Side-chain replacements in a nanobody against a DUF192 protein

The target was a DUF192 domain-containing protein from Anaerolineae.

Target sequence: MNPMSIVEIKNLSRPLHQPLQVAYCKDFGCKLRGLTFRRALAMDEGLLMDNLRESKLDSAIHMMGVFFDLGIIWLGEDLKVIDRQFARRWLSILSPSRPARYILEVHPDRLGEFEIGHEISY

Starting nanobody, numbered sequentially along the chain: QVQLQESGGGLVQPGGSLRLSCAASGSVSSILMMGWYRQVPGKERELVATIYRDGDSGFADSARGRFTISRGNAKNTVYLQMNNLKPEDTAVYYCWSLSKVEKLTVTWGQGTQVTVSS

Folding the sequences together gives this model.
């Protein structure tokens, strides 16, 4: 089990109101586990999942075992925001409007800092 | 498609034990994780335990240390061993699975009642 690296998310289209530093996750195990069984997520934390290619099937997310609500932001290969949705804890399954490469999971109060078409860097 | 069949619920005194079983059939090779939720009347379903495809597991705080989750030899039956049961463990227990074929799909069992009462 290797520790995940931390990356800082920047919104190049609109500066974020506070720092966002997220775990970067590209292997199958960490993507499956996601944020399951964590007790809480702080405003400055999150998870960036990388599918390594645009995919609709691999871009779906589940909240099974996730104890808190999330903001979900899907990004394309070009790191532009494709879609964003609120994810209710425990039982939700969500898919993006079209295939995505990246899935950014944040505190739901951060969701409004991202709009479709915004360009993101990490 | 995955189908789930639960068994093992019942009435037990405080401090007792029960073992719940969940047999999966159908597209069992597509299952990524399985587990148990429970529901007390008037409340939303809450997580109890999960077992991942690789055998790792996780538990809600209310279950940690008292419950264990495991797979049978063929890996398509999951067991929840519940020890030192308390009245607050009374609920309908639902087996669930997460599978991926064309899309992520959650399948639920029909539920089995666990009642902990003197």

All structures and binding effects here were computed, and none was measured.

The first mutant was D54E, in the binder's CDR2, where the aspartate formed a salt bridge with target R33. Given D54E, the model expected essentially unaltered binding. The glutamate kept the bridge, so the flexible arginine could apparently meet an acid of either length, although binder K100 stopped packing on target L57. The starting design remained the template, the best design so far.

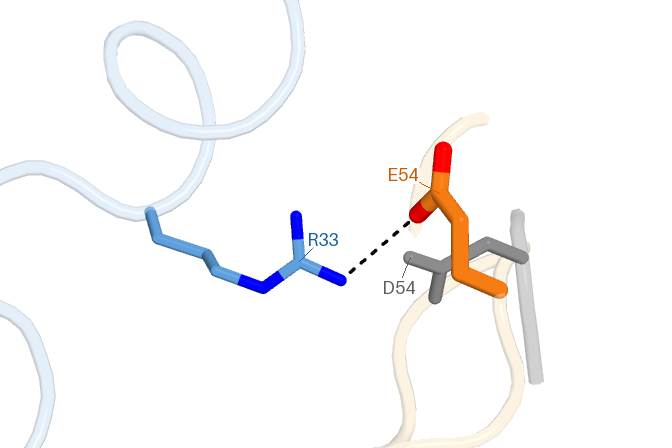
D54E beside target R33, with the old side chain in gray, the new one in orange and the target in blue. Throughout, dashed lines are the polar contacts of just the one model drawn; the text counts only contacts that most of the models share.

Next came D56Y, at another CDR2 aspartate paired with target R33. Binding was expected to stay level with the template. The tyrosine packed against R33 instead, and binder E44 lost its salt bridge to target R88. With D54 still available to the arginine, a charge at 56 seemed dispensable. The template was unchanged.

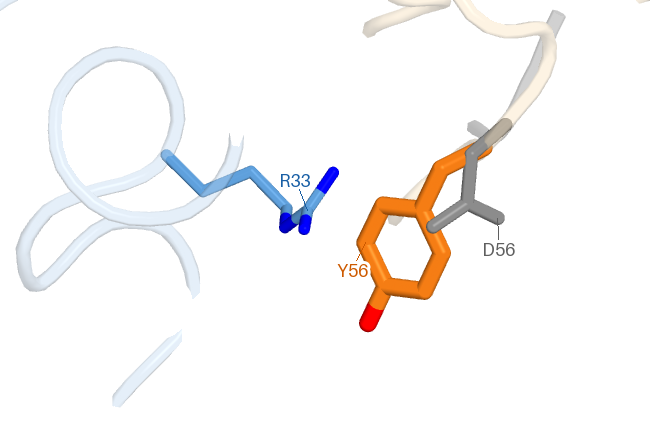
D56Y with target R33.

T50D+Y52R altered CDR2, where T50 rested on target F37, and Y52 lay against target L32, R33 and F37 while hydrogen bonding to T36. The prediction was that this greatly weakened binding. The mutant could not be placed reliably and was dropped. An acid against a phenyl ring and an arginine beside R33 were both plausible problems, but their effects could not be separated.

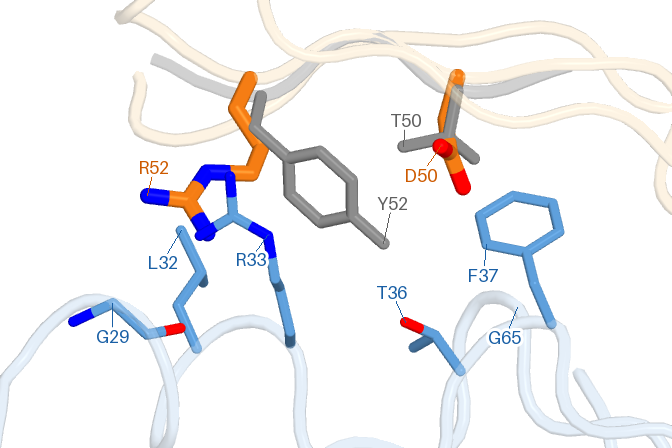
T50D+Y52R laid onto the earlier pose, with target L32, R33, T36 and F37.

Y52F+D56E removed the hydroxyl from the tyrosine bonded to target T36 and lengthened an acid paired with R33. Under this variant, the predicted interaction was about the same. F52 still packed on target L32 and R33, without the T36 bond or the F37 contact, and E56 kept the salt bridge. I inferred that the ring mattered more than its hydroxyl. Neither replacement was kept.

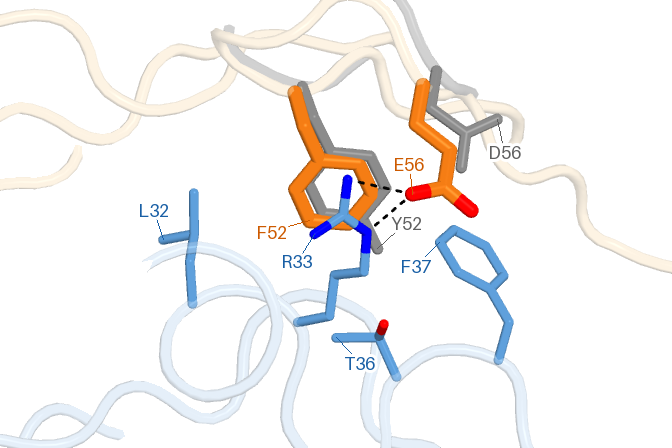
Y52F+D56E with target L32, R33, T36 and F37.

Y52E exchanged that same ring, which lay across target L32, R33 and F37, for an acid. Given this replacement, the model expected sharply diminished binding. No trustworthy pose emerged, so Y52 stayed. A glutamate might suit R33, but it probably could not cover the nonpolar surface around it.

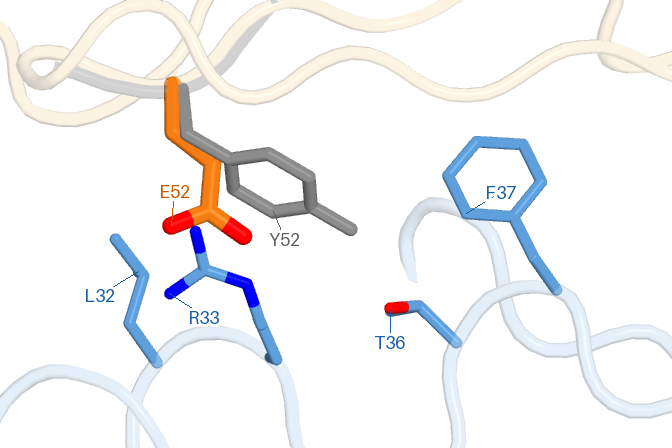
Y52E laid onto the earlier pose, with target L32, R33, T36 and F37.

L32I+F59P changed binder L32 in CDR1, which packed on the target's helical F28 and L32, and F59 in CDR2, which only grazed target F37. Binding was expected to decrease relative to the template. The pose was uncertain and the pair was discarded. Isoleucine branches closer to the backbone and proline restricts the backbone itself, so either could have spoiled the fit.

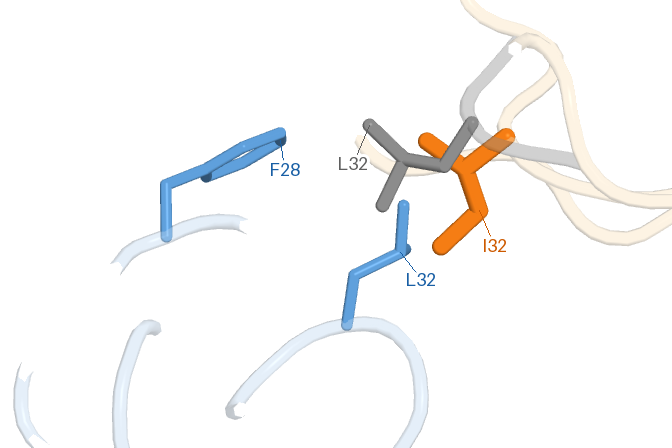
The L32I replacement with target F28 and L32.

K103E reversed the charge of a CDR3 lysine that just brushed target L57. The prediction was that it strengthened binding, and it became the template. E103 touched L57 just as lightly, and binder K100 lost its packing on that leucine. The contacts did not explain the gain.

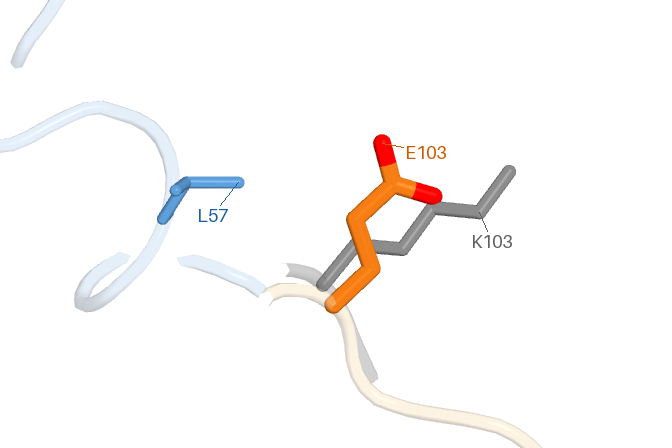
K103E with target L57.

L32R+G58N replaced the CDR1 leucine on target F28 and L32, along with a CDR2 glycine at the fringe of target F37. Under this variant, the modelled interaction was strongly disfavoured. There was no dependable pose, and the template stood. Burying a charge on a hydrophobic patch was a likely cost, though losing glycine's backbone freedom may also have hurt.

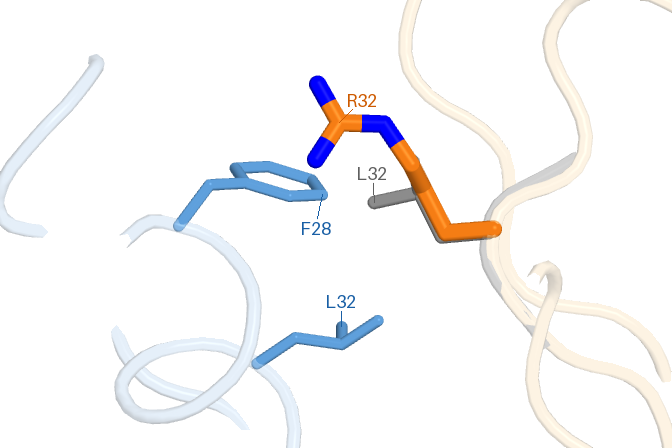
The L32R replacement laid onto the earlier pose, with target F28 and L32.

R53Y changed a CDR2 arginine that had no consistent contact with the target. Given R53Y, the model expected improved binding. The tyrosine packed on target F28 and L32, and neighbouring Y52 picked up contact with F37. An aromatic ring presumably suited the nonpolar face of this helix better than a charged chain did. The template now carried R53Y+K103E.

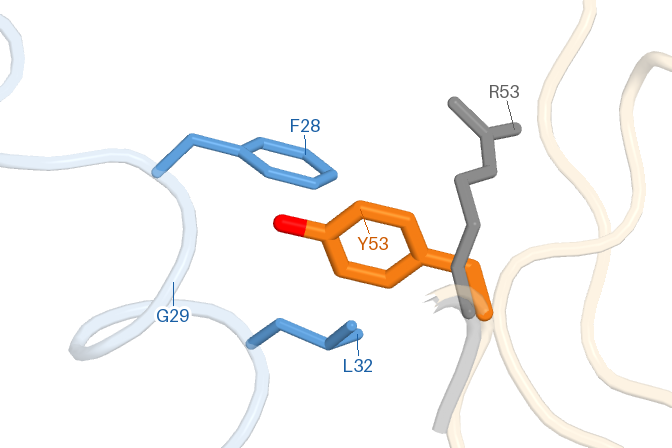
R53Y with target F28, G29 and L32.

T50I followed, at the CDR2 threonine resting on target F37. Binding was expected to increase relative to the template. Isoleucine packed on the same ring, while binder E46 and A60 lost their contacts with target W90 and F67, respectively. Keeping the branched shape while trading a hydroxyl for hydrocarbon probably made a better partner for phenylalanine. T50I was carried forward.

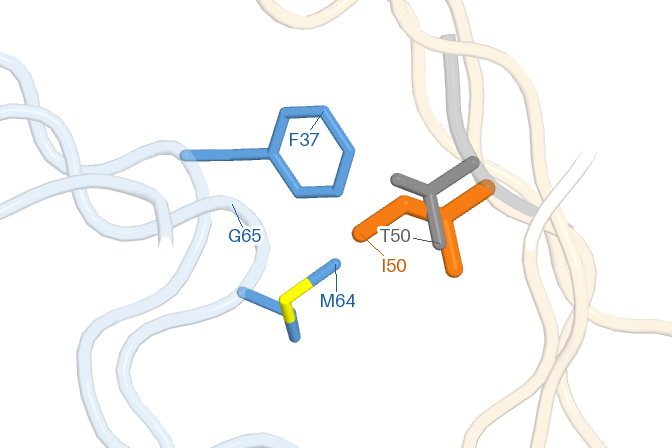
T50I with target F37, M64 and G65.

K100S shortened the CDR3 lysine that formed a salt bridge with target D58. The prediction was that it left binding roughly unchanged. The serine lost the bridge and only skimmed target L57, suggesting that the ion pair contributed little, as is common when water competes for both charges. The template kept K100.

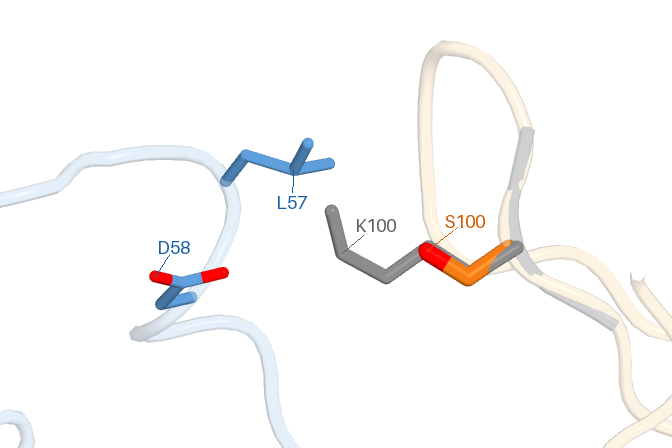
K100S with target L57 and D58.

L104F enlarged a CDR3 leucine nestled against the target loop residues A60, I61 and I93. Under this variant, the predicted interaction was disfavoured. The phenylalanine kept those partners and reached target H62, and binder K100 gained a hydrogen bond to the backbone of target L57, but Y52 came off target L32. The bulkier ring may have shifted the binder enough to cost packing elsewhere, so L104 stayed.

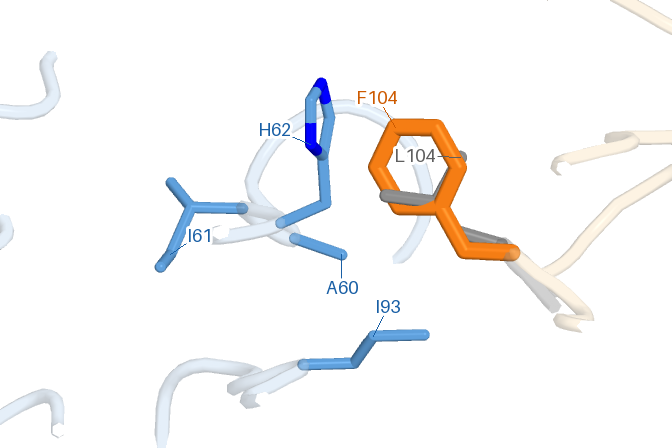
L104F with target A60, I61, H62 and I93.

V101M+T105S changed CDR3 at V101, which had no lasting target contact, and T105, which grazed target I93. Given this pair, the model expected improved binding. M101 lightly touched target L57, and S105 remained at the edge of I93. Such faint contacts did not account for the result, and neither replacement could be credited alone. Both joined the template.

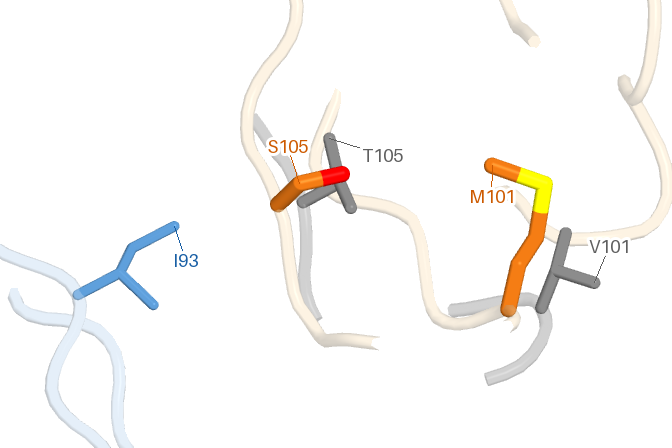
V101M+T105S with target I93.

L32I+M33R altered adjacent CDR1 residues: the leucine on target F28 and L32, and the methionine on target L32, H62 and M64. Binding was expected to fall far below that of the template. The mutant had no convincing pose and was set aside. Arginine in methionine's largely nonpolar site seemed a likely cause, but L32I had also been in an earlier unfavourable pair and could have shared the blame.

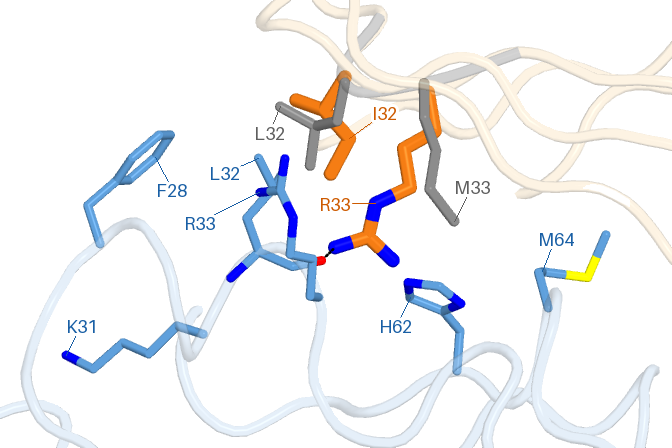
L32I+M33R with target F28, L32, R33, H62 and M64.

D56Q put a neutral amide in place of the CDR2 aspartate paired with target R33. The prediction was that this left binding about where it was. The glutamine made only glancing contact with R33, which again suggested that this salt bridge was optional while D54 remained. The template kept D56.

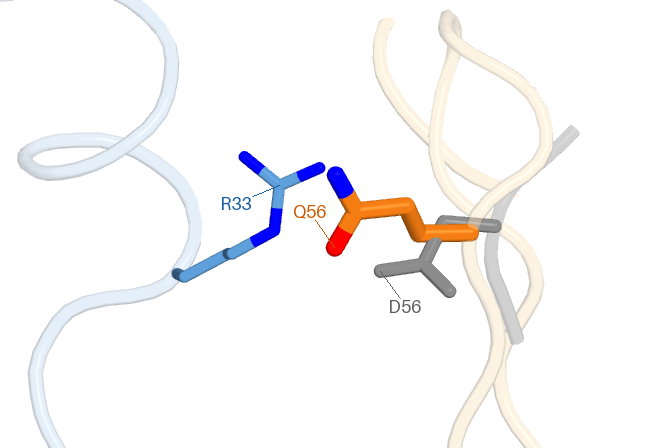
D56Q with target R33.

Y52E was then made on the updated template, where the tyrosine packed on target L32 and R33 and hydrogen bonded to T36. Under this variant, the modelled interaction was heavily disfavoured, and it was not kept. E52 packed on R33 and formed a salt bridge with it, but lost L32 and T36. Other contacts shifted too: framework Y37 lost its hydrogen bond to the backbone of target G65, and framework L47 left target F37. An extra ion pair apparently could not make up for the ring.

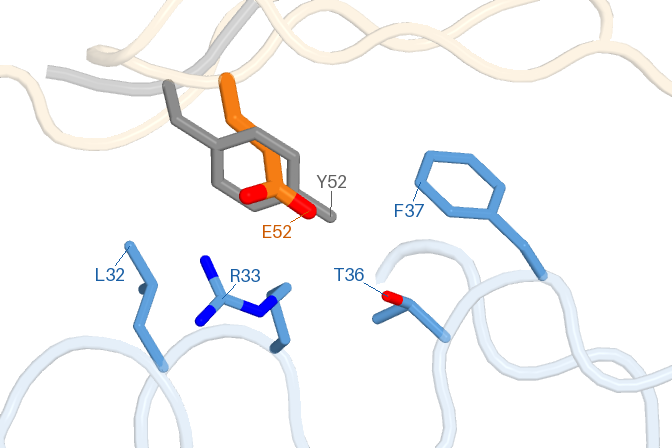
Y52E with target L32, R33, T36 and F37.

L104I swapped in an isomer of the CDR3 leucine that sat against target A60, I61 and I93. Given L104I, the model expected diminished binding. Isoleucine held on only to A60, probably because its earlier branch point put the bulk in the wrong place. Taken with L104F, this suggested that shape mattered here as well as hydrophobicity, and the leucine was retained.

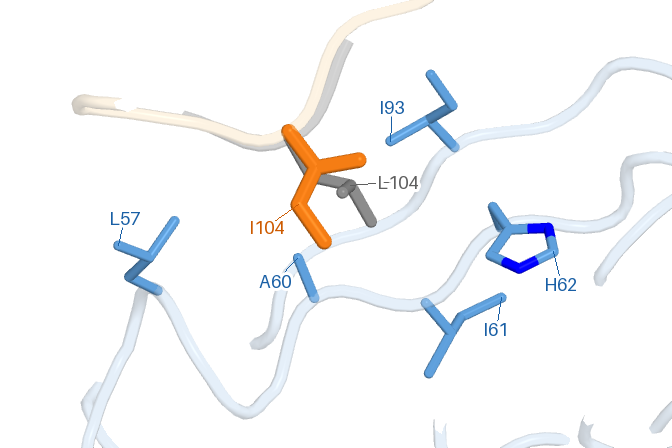
L104I with target A60, I61, H62 and I93.

Y52T+D56E shrank the tyrosine on target L32, R33 and T36, and lengthened the aspartate paired with R33. Binding was expected to decrease steeply relative to the template. T52 hardly reached R33, whereas E56 both packed on it and kept the salt bridge, and binder E46 regained target W90. Since D56E had been tolerated alongside F52 on the starting design, losing the ring was the likelier cause. The pair was dropped.

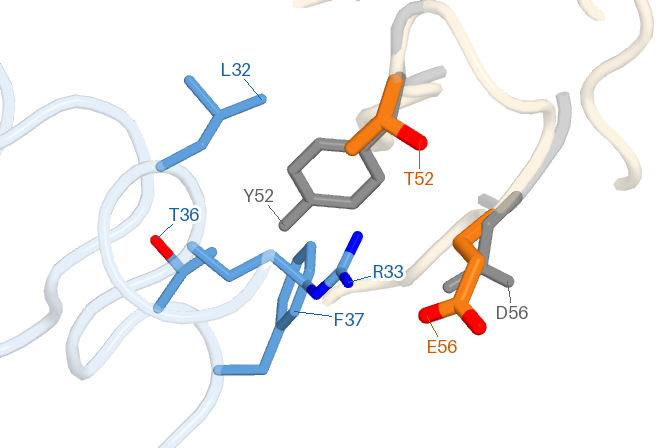
Y52T+D56E with target L32, R33, T36 and F37.

The best design overall carried T50I+R53Y+V101M+K103E+T105S. It was predicted to bind far better than the starting nanobody, with a confidently modelled interface.

Final sequence: QVQLQESGGGLVQPGGSLRLSCAASGSVSSILMMGWYRQVPGKERELVAIIYYDGDSGFADSARGRFTISRGNAKNTVYLQMNNLKPEDTAVYYCWSLSKMEELSVTWGQGTQVTVSS

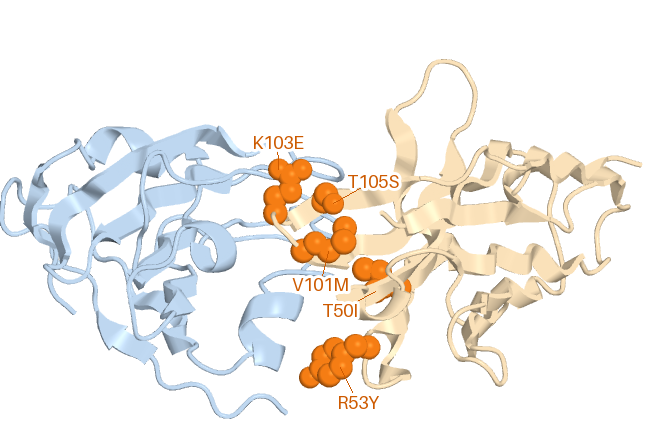
The final complex, with the target in pale blue, the binder in pale orange and the side chains that differ from the start as orange spheres.

For this target, the predictions favoured well-fitted nonpolar and aromatic side chains. Around target F28, L32 and R33, that meant an aromatic ring at binder position 52 and tyrosine at 53, with binder L32 and M33 best left alone, though those were only changed in pairs. Target F37 was better served by isoleucine than threonine at 50, and the site formed by target A60, I61 and I93 suited leucine at 104. Binder Y37, L47, W96, V106 and W108 covered the patch around target M64, F67, W90, L91 and I93, and binder E44 paired with target R88 and R89, but none of these was varied.

The salt bridges that were probed looked forgiving: either acid served at 54, and the charge at 56 or 100 could be removed with little predicted effect. E103 and the M101 and S105 pair were favoured without a clear structural reason. The predictions argued against small or charged residues at 52, against phenylalanine or isoleucine at 104 and, less conclusively, against charges at 32, 33 and 50.